Biochemist: What is the target, and where does the binder sit?

Structural biologist: It is the endoribonuclease YbeY from Planctomycetia. An antibody Fv is modelled against a site made of helical residues, neighbouring strands and a loop. Every structure and binding outcome here is an in silico prediction, not a measurement.

Biochemist: The target sequence is: MNPTDDQDLEFEDEAEGPPLEDFEVDVSDSQTHVPIDPQAARRLVETVLRGEGVAAASISLAFVDDPTIHRVNREYLDHDEPTDVISFVLSDEGDDRLSGELVVSTQTAARVASEVGAEPWNEVALYLVHGLLHLCGCDDLDEASAAEMRAREAAALARAGLANPFPLAAGPRPAP

The starting antibody is: VH: QVQLQESGPGLVKPSETLSLTCTVSGFSISGSHWHWVRQAPGKGLEWLGVISSSGSTSYNTPFTSRLTISVDTSKNQFSLKLSSVTAADTAVYYCARQPSIAIKHWGQGTLVTVSS VL: EIVLTQSPDFQSVTPKEKVTITCRASQSVGFFLHWYQQKPDQSPKLLIKHASTLQSGIPSRFSGSGSGTDFTLTINSLEAEDAATYYCQQNDLSSVTFGQGTKLEIK

Backbone model:
């Protein structure tokens, strides 16, 4: 006797049951460094993914502090250093629904925003856009791909009506 | 589609080694963390350990002297060996996948009975 | 070792009632706290990750709350198919523990 999604044998996080909306976005907020409006975060995800030509997605967002993201980075990715955003690709080649998880340090975002004179939410939004572009297959491992990433970030933030806090002379941000 | 299937002997004699394999299909074993969890009849879930695709392991403390978890990326499998078993090791054994933070995908489980 | 203590161990409940299950951790686990449902003779199923994030395909009558060391799983209007054993689970610091489980039965 077997509930329909107990084994999850056919698909990763997609369950049988009610139809999913084209864009499903879950928000987990376990920090107090930057106020997070879940609806604004959902709208940003939709804006970015539609701009990248994604028709359907299931995205999990987690807003955490520096100690938490450091543990995720160390324990699950074998990196022992602070980071601003971590992305987990949860969908396969051939899936028609993009699936992924982003873990964002709002503590890092608040600190960087203060240092550069940006709004804290705009720094968080930059980390979200960066992570979403990675889920879409973009990387920034060399100069050309890093330049393309920066251009796509700027375009996505502009579509969302948000100022881009990344100054042109700031240098590359870490890639996962 | 991720699919996990436990395989191995269902009956093991006391003092011998319990050996199980989890075969993963529909997804590469790389890029995830892979767990063994067991459940004695009528009891709760008990975590045994985890292995990454690079071979890094972490074991639950009571099992550190008896437990070995290994991965074979060429076969898309990971394995469990538990030495010196007793009747207390009788349980359903599950393999499970952690694709990000939470353990998400589970095998159907296999009962291993330790009996003379 | 982080110990998770659930309450109650067992509860007999009437359909459509609200059910509350608690999980207390011996030290802070917050974001790394998850909830599983296990029906008889089945594998565990992830219901809620990160204390409060409901998994896709799980009915909205399920919710999770709490932070730090004190967590709650709530079923707002119990249905017959919710008869199962529920486990909280933490995976902070490369170790995993489960609570002892809470068995729900229908009256």
């Amino acid at each position: 006797m077997n509930p329909t999604d107990d084994q999850d044998l056919e698909f990763e996080d997609e369950a049988e049951g009610p139809p999913l909306e084209d864009f499903e976005v879950d928000v987990s907020d376990s920090q107090t460094h930057v106020p997070i409006d879940p609806q604004a975060a959902r709208r940003l995800v939709e804006t970015v993914l539609r701009g990248e030509g994604v028709a359907a997605a299931s995205i999990s967002l987690a807003f955490v502090d520096d100690p938490t993201i450091h543990r995720v980075n160390r324990e699950y990715l074998d990196h022992d250093e602070p980071t601003d955003v971590i992305s987990f690709v949860l969908s396969d080649e051939g899936d028609d629904r993009l699936s992924g998880e982003l873990v964002v340090s709002t503590q890092t975002a608040a600190r960087v925003a203060s240092e550069v004179g940006a709004e804290p939410w705009n720094e968080v939004a930059l980390y979200l856009v960066h992570g979403l572009l990675h889920l879409c297959g973009c990387d920034d491992l060399d100069e050309a791909s890093a330049a393309e990433m920066r251009a796509r970030e700027a375009a996505a933030l502009a579509r969302a009506g948000l100022a881009n806090p990344f100054p042109l002379a700031a240098g590359p941000r870490p890639a996962p | 589609q991720v699919q996990l299937q436990e395989s191995g002997p269902g009956l093991v004699k006391p003092s011998e080694t319990l050996s199980l394999t989890c075969t993963v299909s529909g997804f590469s074993i790389s890029g995830s963390h892979w767990h063994w969890v067991r459940q004695a009849p009528g009891k709760g879930l008990e975590w045994l350990g985890v292995i990454s695709s690079s071979g890094s392991t972490s074991y639950n403390t009571p099992f550190t002297s008896r437990l070995t978890i290994s991965v074979d990326t060429s076969k898309n499998q990971f394995s469990l060996k538990l030495s010196s078993v007793t009747a207390a090791d009788t349980a359903v054994y599950y393999c499970a996948r952690q694709p990000s933070i939470a353990i998400k995908h589970w095998g159907q489980g296999t009962l291993v009975t330790v009996s003379s | 070792e982080i110990v998770l203590t659930q309450s109650p161990d067992f509860q007999s409940v009437t359909p459509k009632e609200k059910v509350t299950i608690t999980c207390r951790a011996s030290q802070s686990v917050g974001f790394f706290l998850h909830w599983y449902q296990q029906k008889p003779d089945q594998s565990p199923k992830l219901l809620i990750k990160h204390a409060s994030t409901l998994q896709s395909g799980i009915p909205s009558r399920f919710s999770g709350s709490g932070s730090g060391t004190d967590f709650t799983l709530t079923i707002n209007s119990l249905e017959a198919e919710d008869a199962a054993t529920y486990y909280c689970q933490q995976n902070d610091l490369s170790s995993v523990t489960f609570g002892q489980g809470t068995k729900l039965e229908i009256k």

Numbering runs sequentially along each chain, with no antibody scheme. How do they meet?

Structural biologist: Heavy CDR3 lies against the target's V72, Y76, F88 and L90. Light F31 and F32 cover the area around target T68, while polar light residues engage the target's R71, E75 and E101. This design is our first lead.

Biochemist: Round one is heavy Q98G + light S94D. What happens?

Structural biologist: Predicted binding is far weaker. In the current lead, heavy Q98 rests against target Y76, and light S94 hydrogen-bonds to target E75 through backbone and side chain. The variant cannot be placed reliably, and this round alone cannot separate the mutations. Neither is kept.

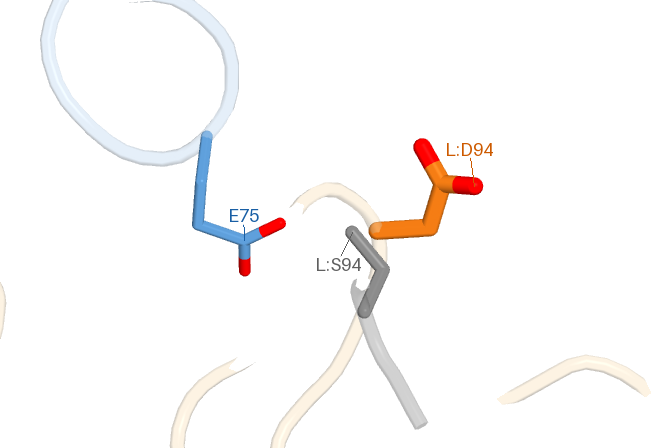
Light S94D is shown near target E75, with the old side chain gray, the new one orange and target residues blue. Throughout, dashed lines are the polar contacts of just the one model drawn; the description keeps to bonds found in a majority of the models.

Biochemist: What about light S94T?

Structural biologist: It is expected to be a much weaker binder and is dropped. Threonine retains the hydroxyl that serine offers target E75, but branches next to the backbone. That extra methyl might crowd or distort light CDR3, though there is no dependable pose to confirm it.

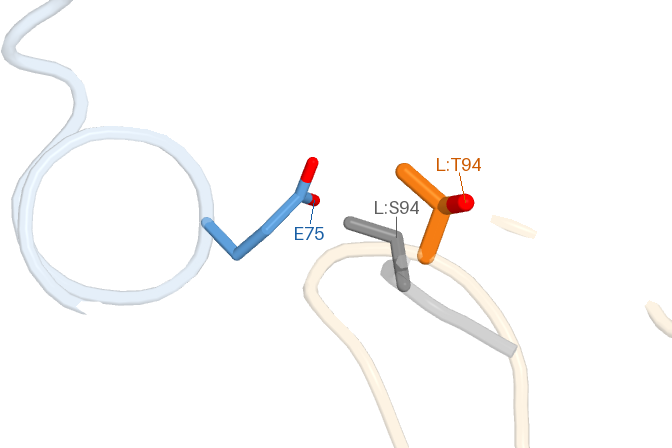
Light S94T is laid onto the earlier design's pose beside target E75.

Biochemist: And heavy H33A?

Structural biologist: That is predicted to be strongly deleterious, so histidine stays. Heavy H33, in CDR1, leans on target Y76. The variant has no trustworthy placement, but shrinking the ring to a methyl plausibly leaves that tyrosine poorly supported.

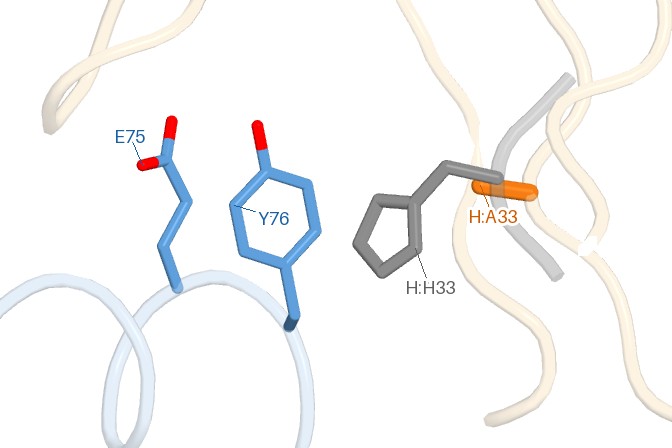
Heavy H33A appears with target E75 and Y76.

Biochemist: Round four is light S94D alone. How does it fare?

Structural biologist: It is predicted to be neutral, and the lead stands. The pose shifts, aspartate only grazes target E75, and light H50 loses its hydrogen bond to target E101. So serine's hydrogen bonds seem dispensable here. This also suggests that round one's loss comes from heavy Q98G, alone or in combination, perhaps because glycine loosens heavy CDR3.

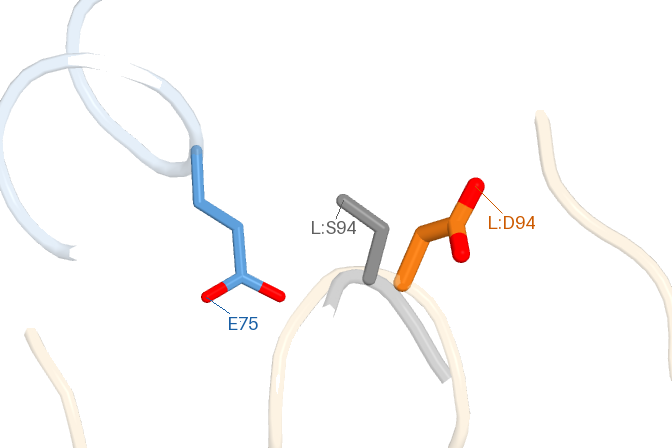
Light S94D is drawn beside target E75.

Biochemist: What does heavy S100N do?

Structural biologist: It badly underperforms in silico and is discarded. Heavy S100, in CDR3, fits against target F88 and hydrogen-bonds to target E101. Asparagine can hydrogen-bond too, but its larger amide may not fit that spacing. No reliable complex emerges to check this.

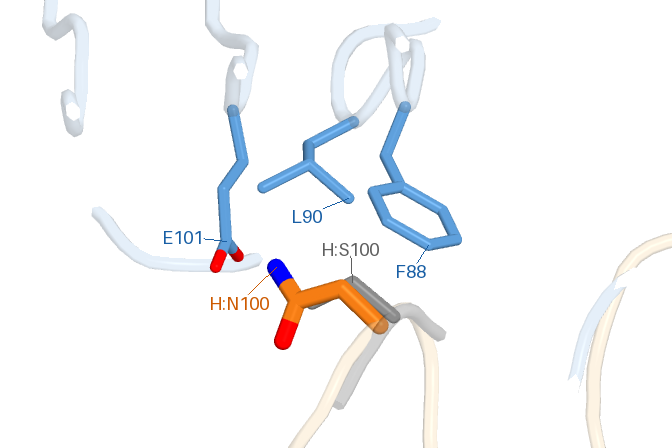
Heavy S100N is overlaid on the earlier design's pose with target F88, L90 and E101.

Biochemist: And heavy S100G?

Structural biologist: This is expected to reduce affinity sharply, again without a credible pose. Glycine removes the hydroxyl available to target E101 and makes the backbone more flexible. Excess bulk cannot explain this loss, so I infer that the position needs a small polar side chain. Serine remains.

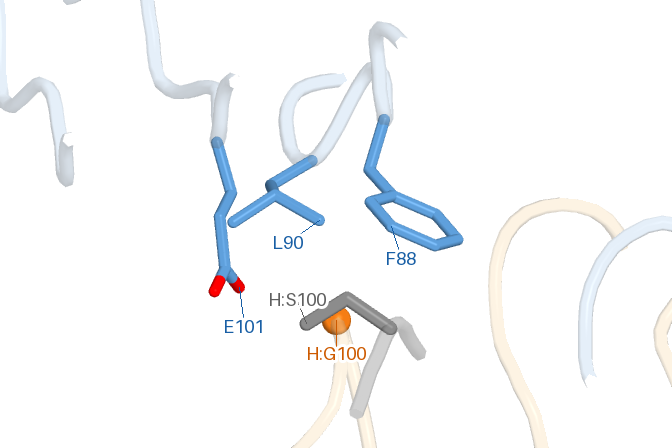
Heavy S100G is shown among target F88, L90 and E101.

Biochemist: How about heavy P99L + S100R?

Structural biologist: Predicted binding is much weaker, and the pair is set aside. In the lead, heavy P99 touches target L90 and restricts the loop backbone. Leucine would relax that restraint, while arginine may be too long to replace serine, despite a charge that complements target E101. The variant's placement is uncertain, and neither mutation can be blamed individually.

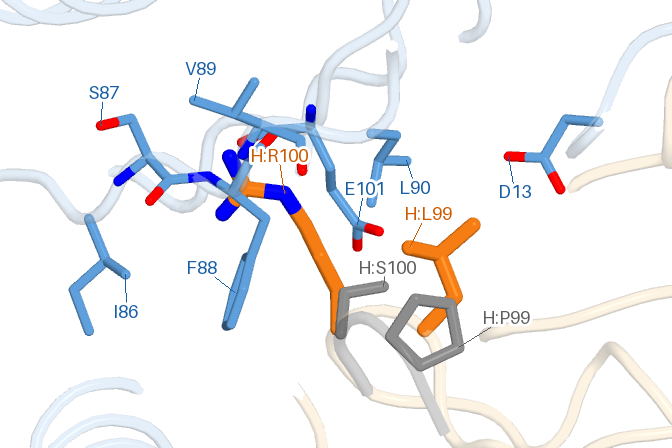
Heavy P99L + S100R is laid onto the earlier design's pose, with target residues including F88, L90 and E101.

Biochemist: Round eight is light S56Y. What is the result?

Structural biologist: Predicted binding is essentially unchanged, so the mutation is not adopted. Light S56, in CDR2, just brushes target L20. Tyrosine lies against target L20 and E24 in a shifted pose. Added contact at this edge apparently brings no net benefit.

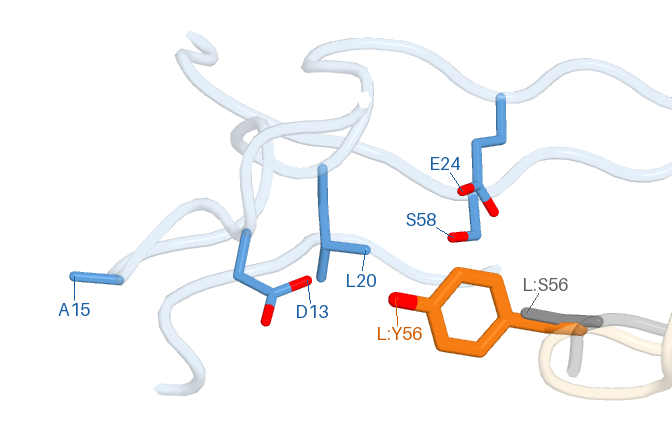
Light S56Y appears with target residues including L20 and E24.

Biochemist: What happens with light V29D?

Structural biologist: It is expected to enhance affinity and becomes the current lead. Valine, in light CDR1, has no consistent target contact, whereas aspartate forms a salt bridge with target R71. The pose shifts: light F31 gains packing against target V72 and V103, light L93 meets target Y76, and heavy Q98 leaves that tyrosine. The gain could reflect a polar residue suiting this spot better than valine, or the wider repacking, so I would not assume the charge is responsible.

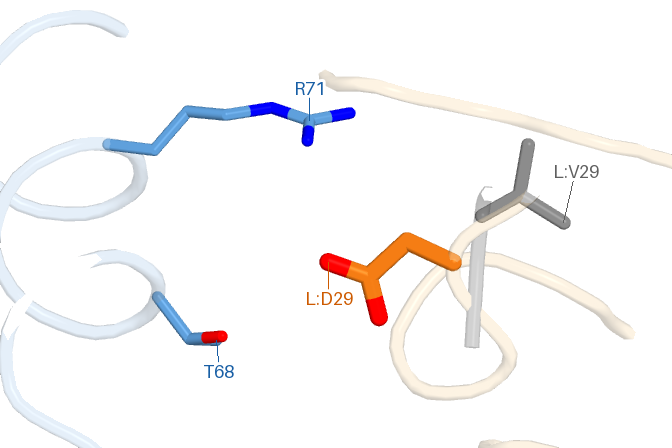
Light V29D is drawn with target T68 and R71.

Biochemist: And light N91S + D92L?

Structural biologist: The pair outperforms the current lead in silico and is carried forward. Light N91 has no stable contact in that lead, but serine hydrogen-bonds to target Y76 through backbone and side chain. Leucine gives up light D92's salt bridge to target R71 and lies along R71 and E75, presumably against their hydrocarbon stems. Light L93 and S94 also gain backbone hydrogen bonds to target E75. Light CDR3 seems better seated, though the credit cannot be divided.

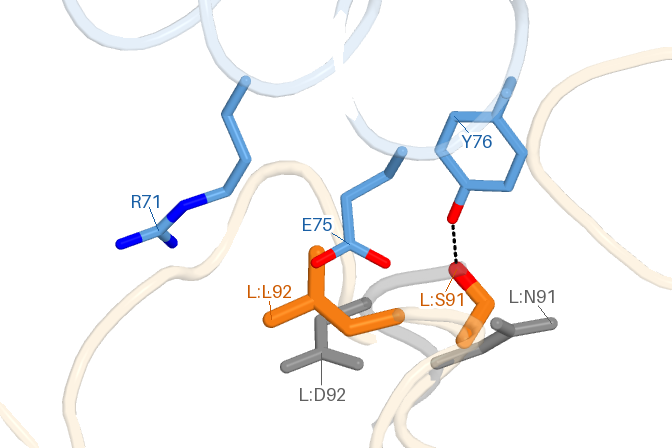
Light N91S + D92L is shown with target R71, E75 and Y76.

Biochemist: What does heavy K104Y do?

Structural biologist: The variant is expected to be a stronger binder and takes over as lead. The lysine, in heavy CDR3, makes no lasting contact, while tyrosine reaches target L90. An aromatic ring plausibly covers that hydrophobic side chain better. Meanwhile, light K49 switches its salt bridge from target E101 to D26, which may also matter.

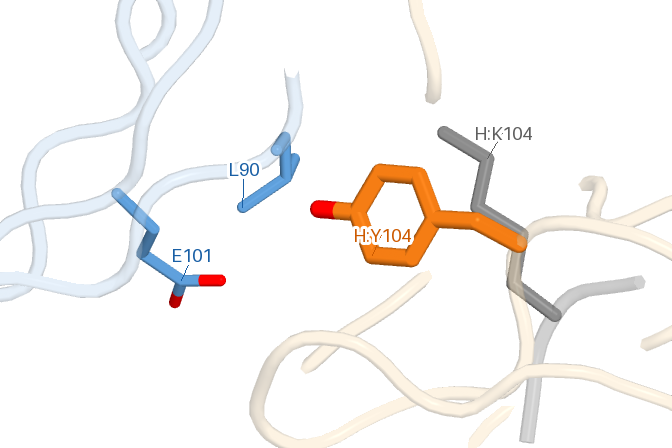
Heavy K104Y appears beside target L90 and E101.

Biochemist: Round twelve is light F32L + K49T. How does it compare?

Structural biologist: It is predicted to be highly deleterious, and the current lead stays. Light F32, in CDR1, spans target T68, R71, V72 and Y76, but leucine retains only Y76. Light K49, a framework residue, has a salt bridge to target D26 and a hydrogen bond to target S60; threonine loses these and scarcely reaches target E101. Packing also disappears between heavy S100 and target E101, heavy I101 and target V72, and light H50 and target S28. Both replacements may be too small, but their effects are not separated.

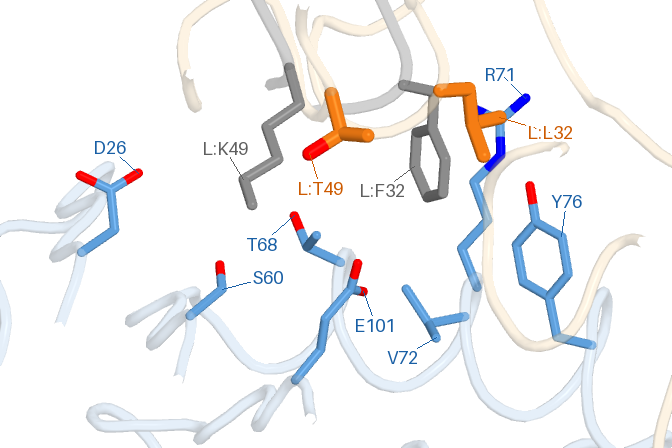
Light F32L + K49T is drawn with target D26, S60, T68, R71, V72, Y76 and E101.

Biochemist: What about heavy G26S?

Structural biologist: Expected affinity is about the same, so glycine is retained. Either residue at this CDR1 position only skims target D92. Heavy S28 gains a backbone hydrogen bond to that aspartate while heavy F27 loses its packing there, possibly an even trade.

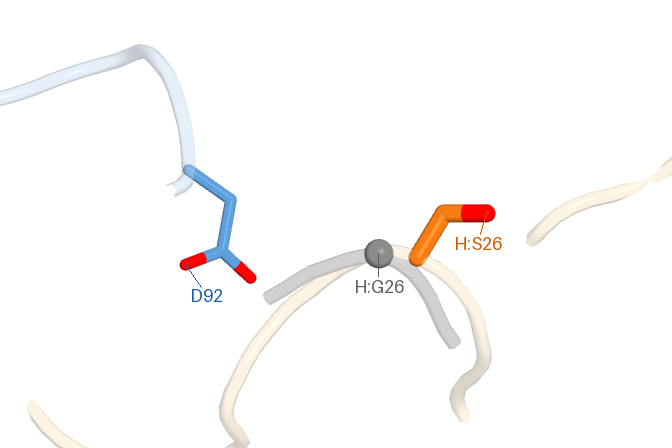
Heavy G26S is shown near target D92.

Biochemist: And light D29T?

Structural biologist: It performs on a par with the current lead in silico, and aspartate stays. Threonine has no persistent target contact, so the salt bridge to target R71 goes. So does the packing of light F31 on target V72 and V103, and of heavy S100 on target E101. The contacts do not explain why this costs so little. Perhaps replacing valine with something polar matters more in round nine than the salt bridge itself.

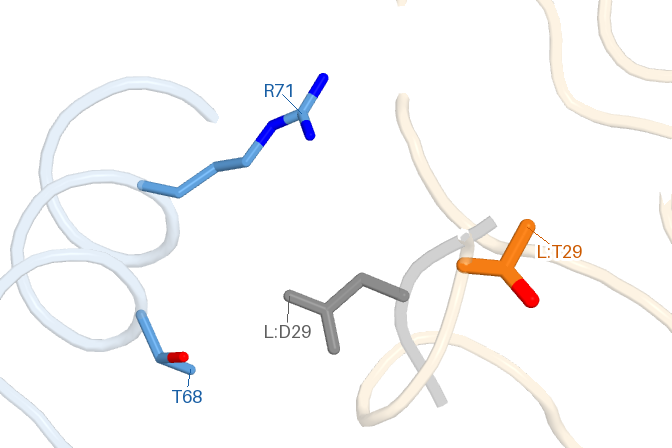
Light D29T appears with target T68 and R71.

Biochemist: How does heavy F27M fare?

Structural biologist: It is predicted to be neutral and is not taken up. Methionine rests against target S91 and D92 just as phenylalanine does, suggesting that this CDR1 position can use a sizeable nonpolar side chain without needing a ring.

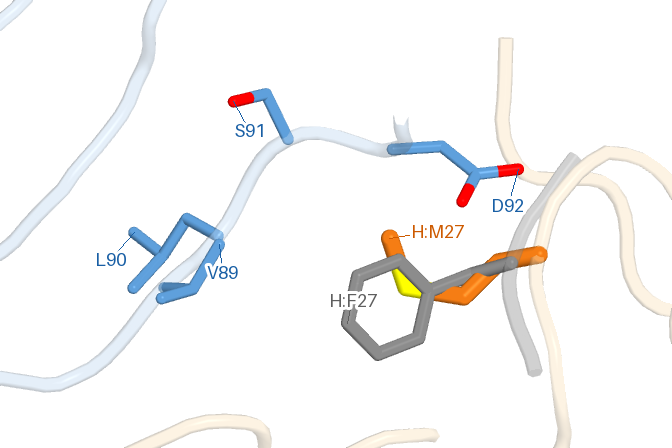
Heavy F27M is drawn beside target V89, L90, S91 and D92.

Biochemist: Which design is best overall?

Structural biologist: The lead from round eleven, carrying light V29D + N91S + D92L and heavy K104Y. Its predicted binding is far stronger than the starting design's, and its interface is modelled with confidence.

Its sequence is: VH: QVQLQESGPGLVKPSETLSLTCTVSGFSISGSHWHWVRQAPGKGLEWLGVISSSGSTSYNTPFTSRLTISVDTSKNQFSLKLSSVTAADTAVYYCARQPSIAIYHWGQGTLVTVSS VL: EIVLTQSPDFQSVTPKEKVTITCRASQSDGFFLHWYQQKPDQSPKLLIKHASTLQSGIPSRFSGSGSGTDFTLTINSLEAEDAATYYCQQSLLSSVTFGQGTKLEIK

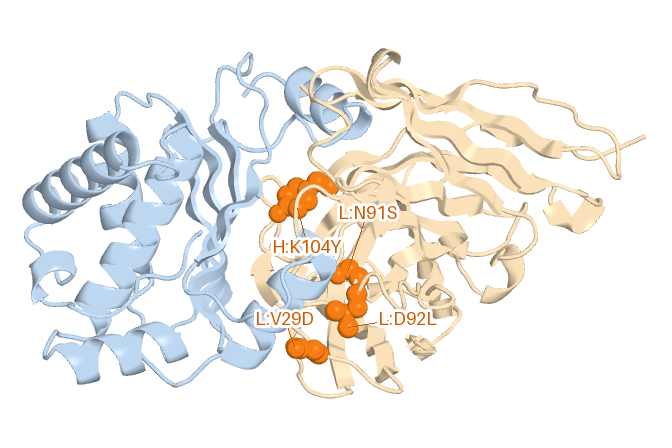
The whole final complex shows the target in pale blue and the binder in pale orange, with side chains that differ from the start as orange spheres.

Biochemist: So what does this target want from a binder?

Structural biologist: The predictions favor close packing around target V72, Y76, F88 and L90. That means a ring at heavy H33, an aromatic at heavy 104, and a small hydroxyl-bearing serine at heavy 100 to meet target E101. Heavy P99 and I101 and light F31 and F32 supply further nonpolar contact, though none is tested alone.

Along target R71, E75 and Y76, they favor small, polar light S91 together with hydrophobic light L92, plus a polar residue at light 29 that need not be charged. On the strands, light K49 and H50 provide polar partners for target D26, S60 and E101.

They argue against trimming heavy H33 to alanine, enlarging or removing the side chain of heavy S100, and putting branched threonine at light 94. The pairs heavy Q98G + light S94D, heavy P99L + S100R and light F32L + K49T are also best avoided. The mutations tried at heavy 26, heavy 27 and light 56 make little predicted difference.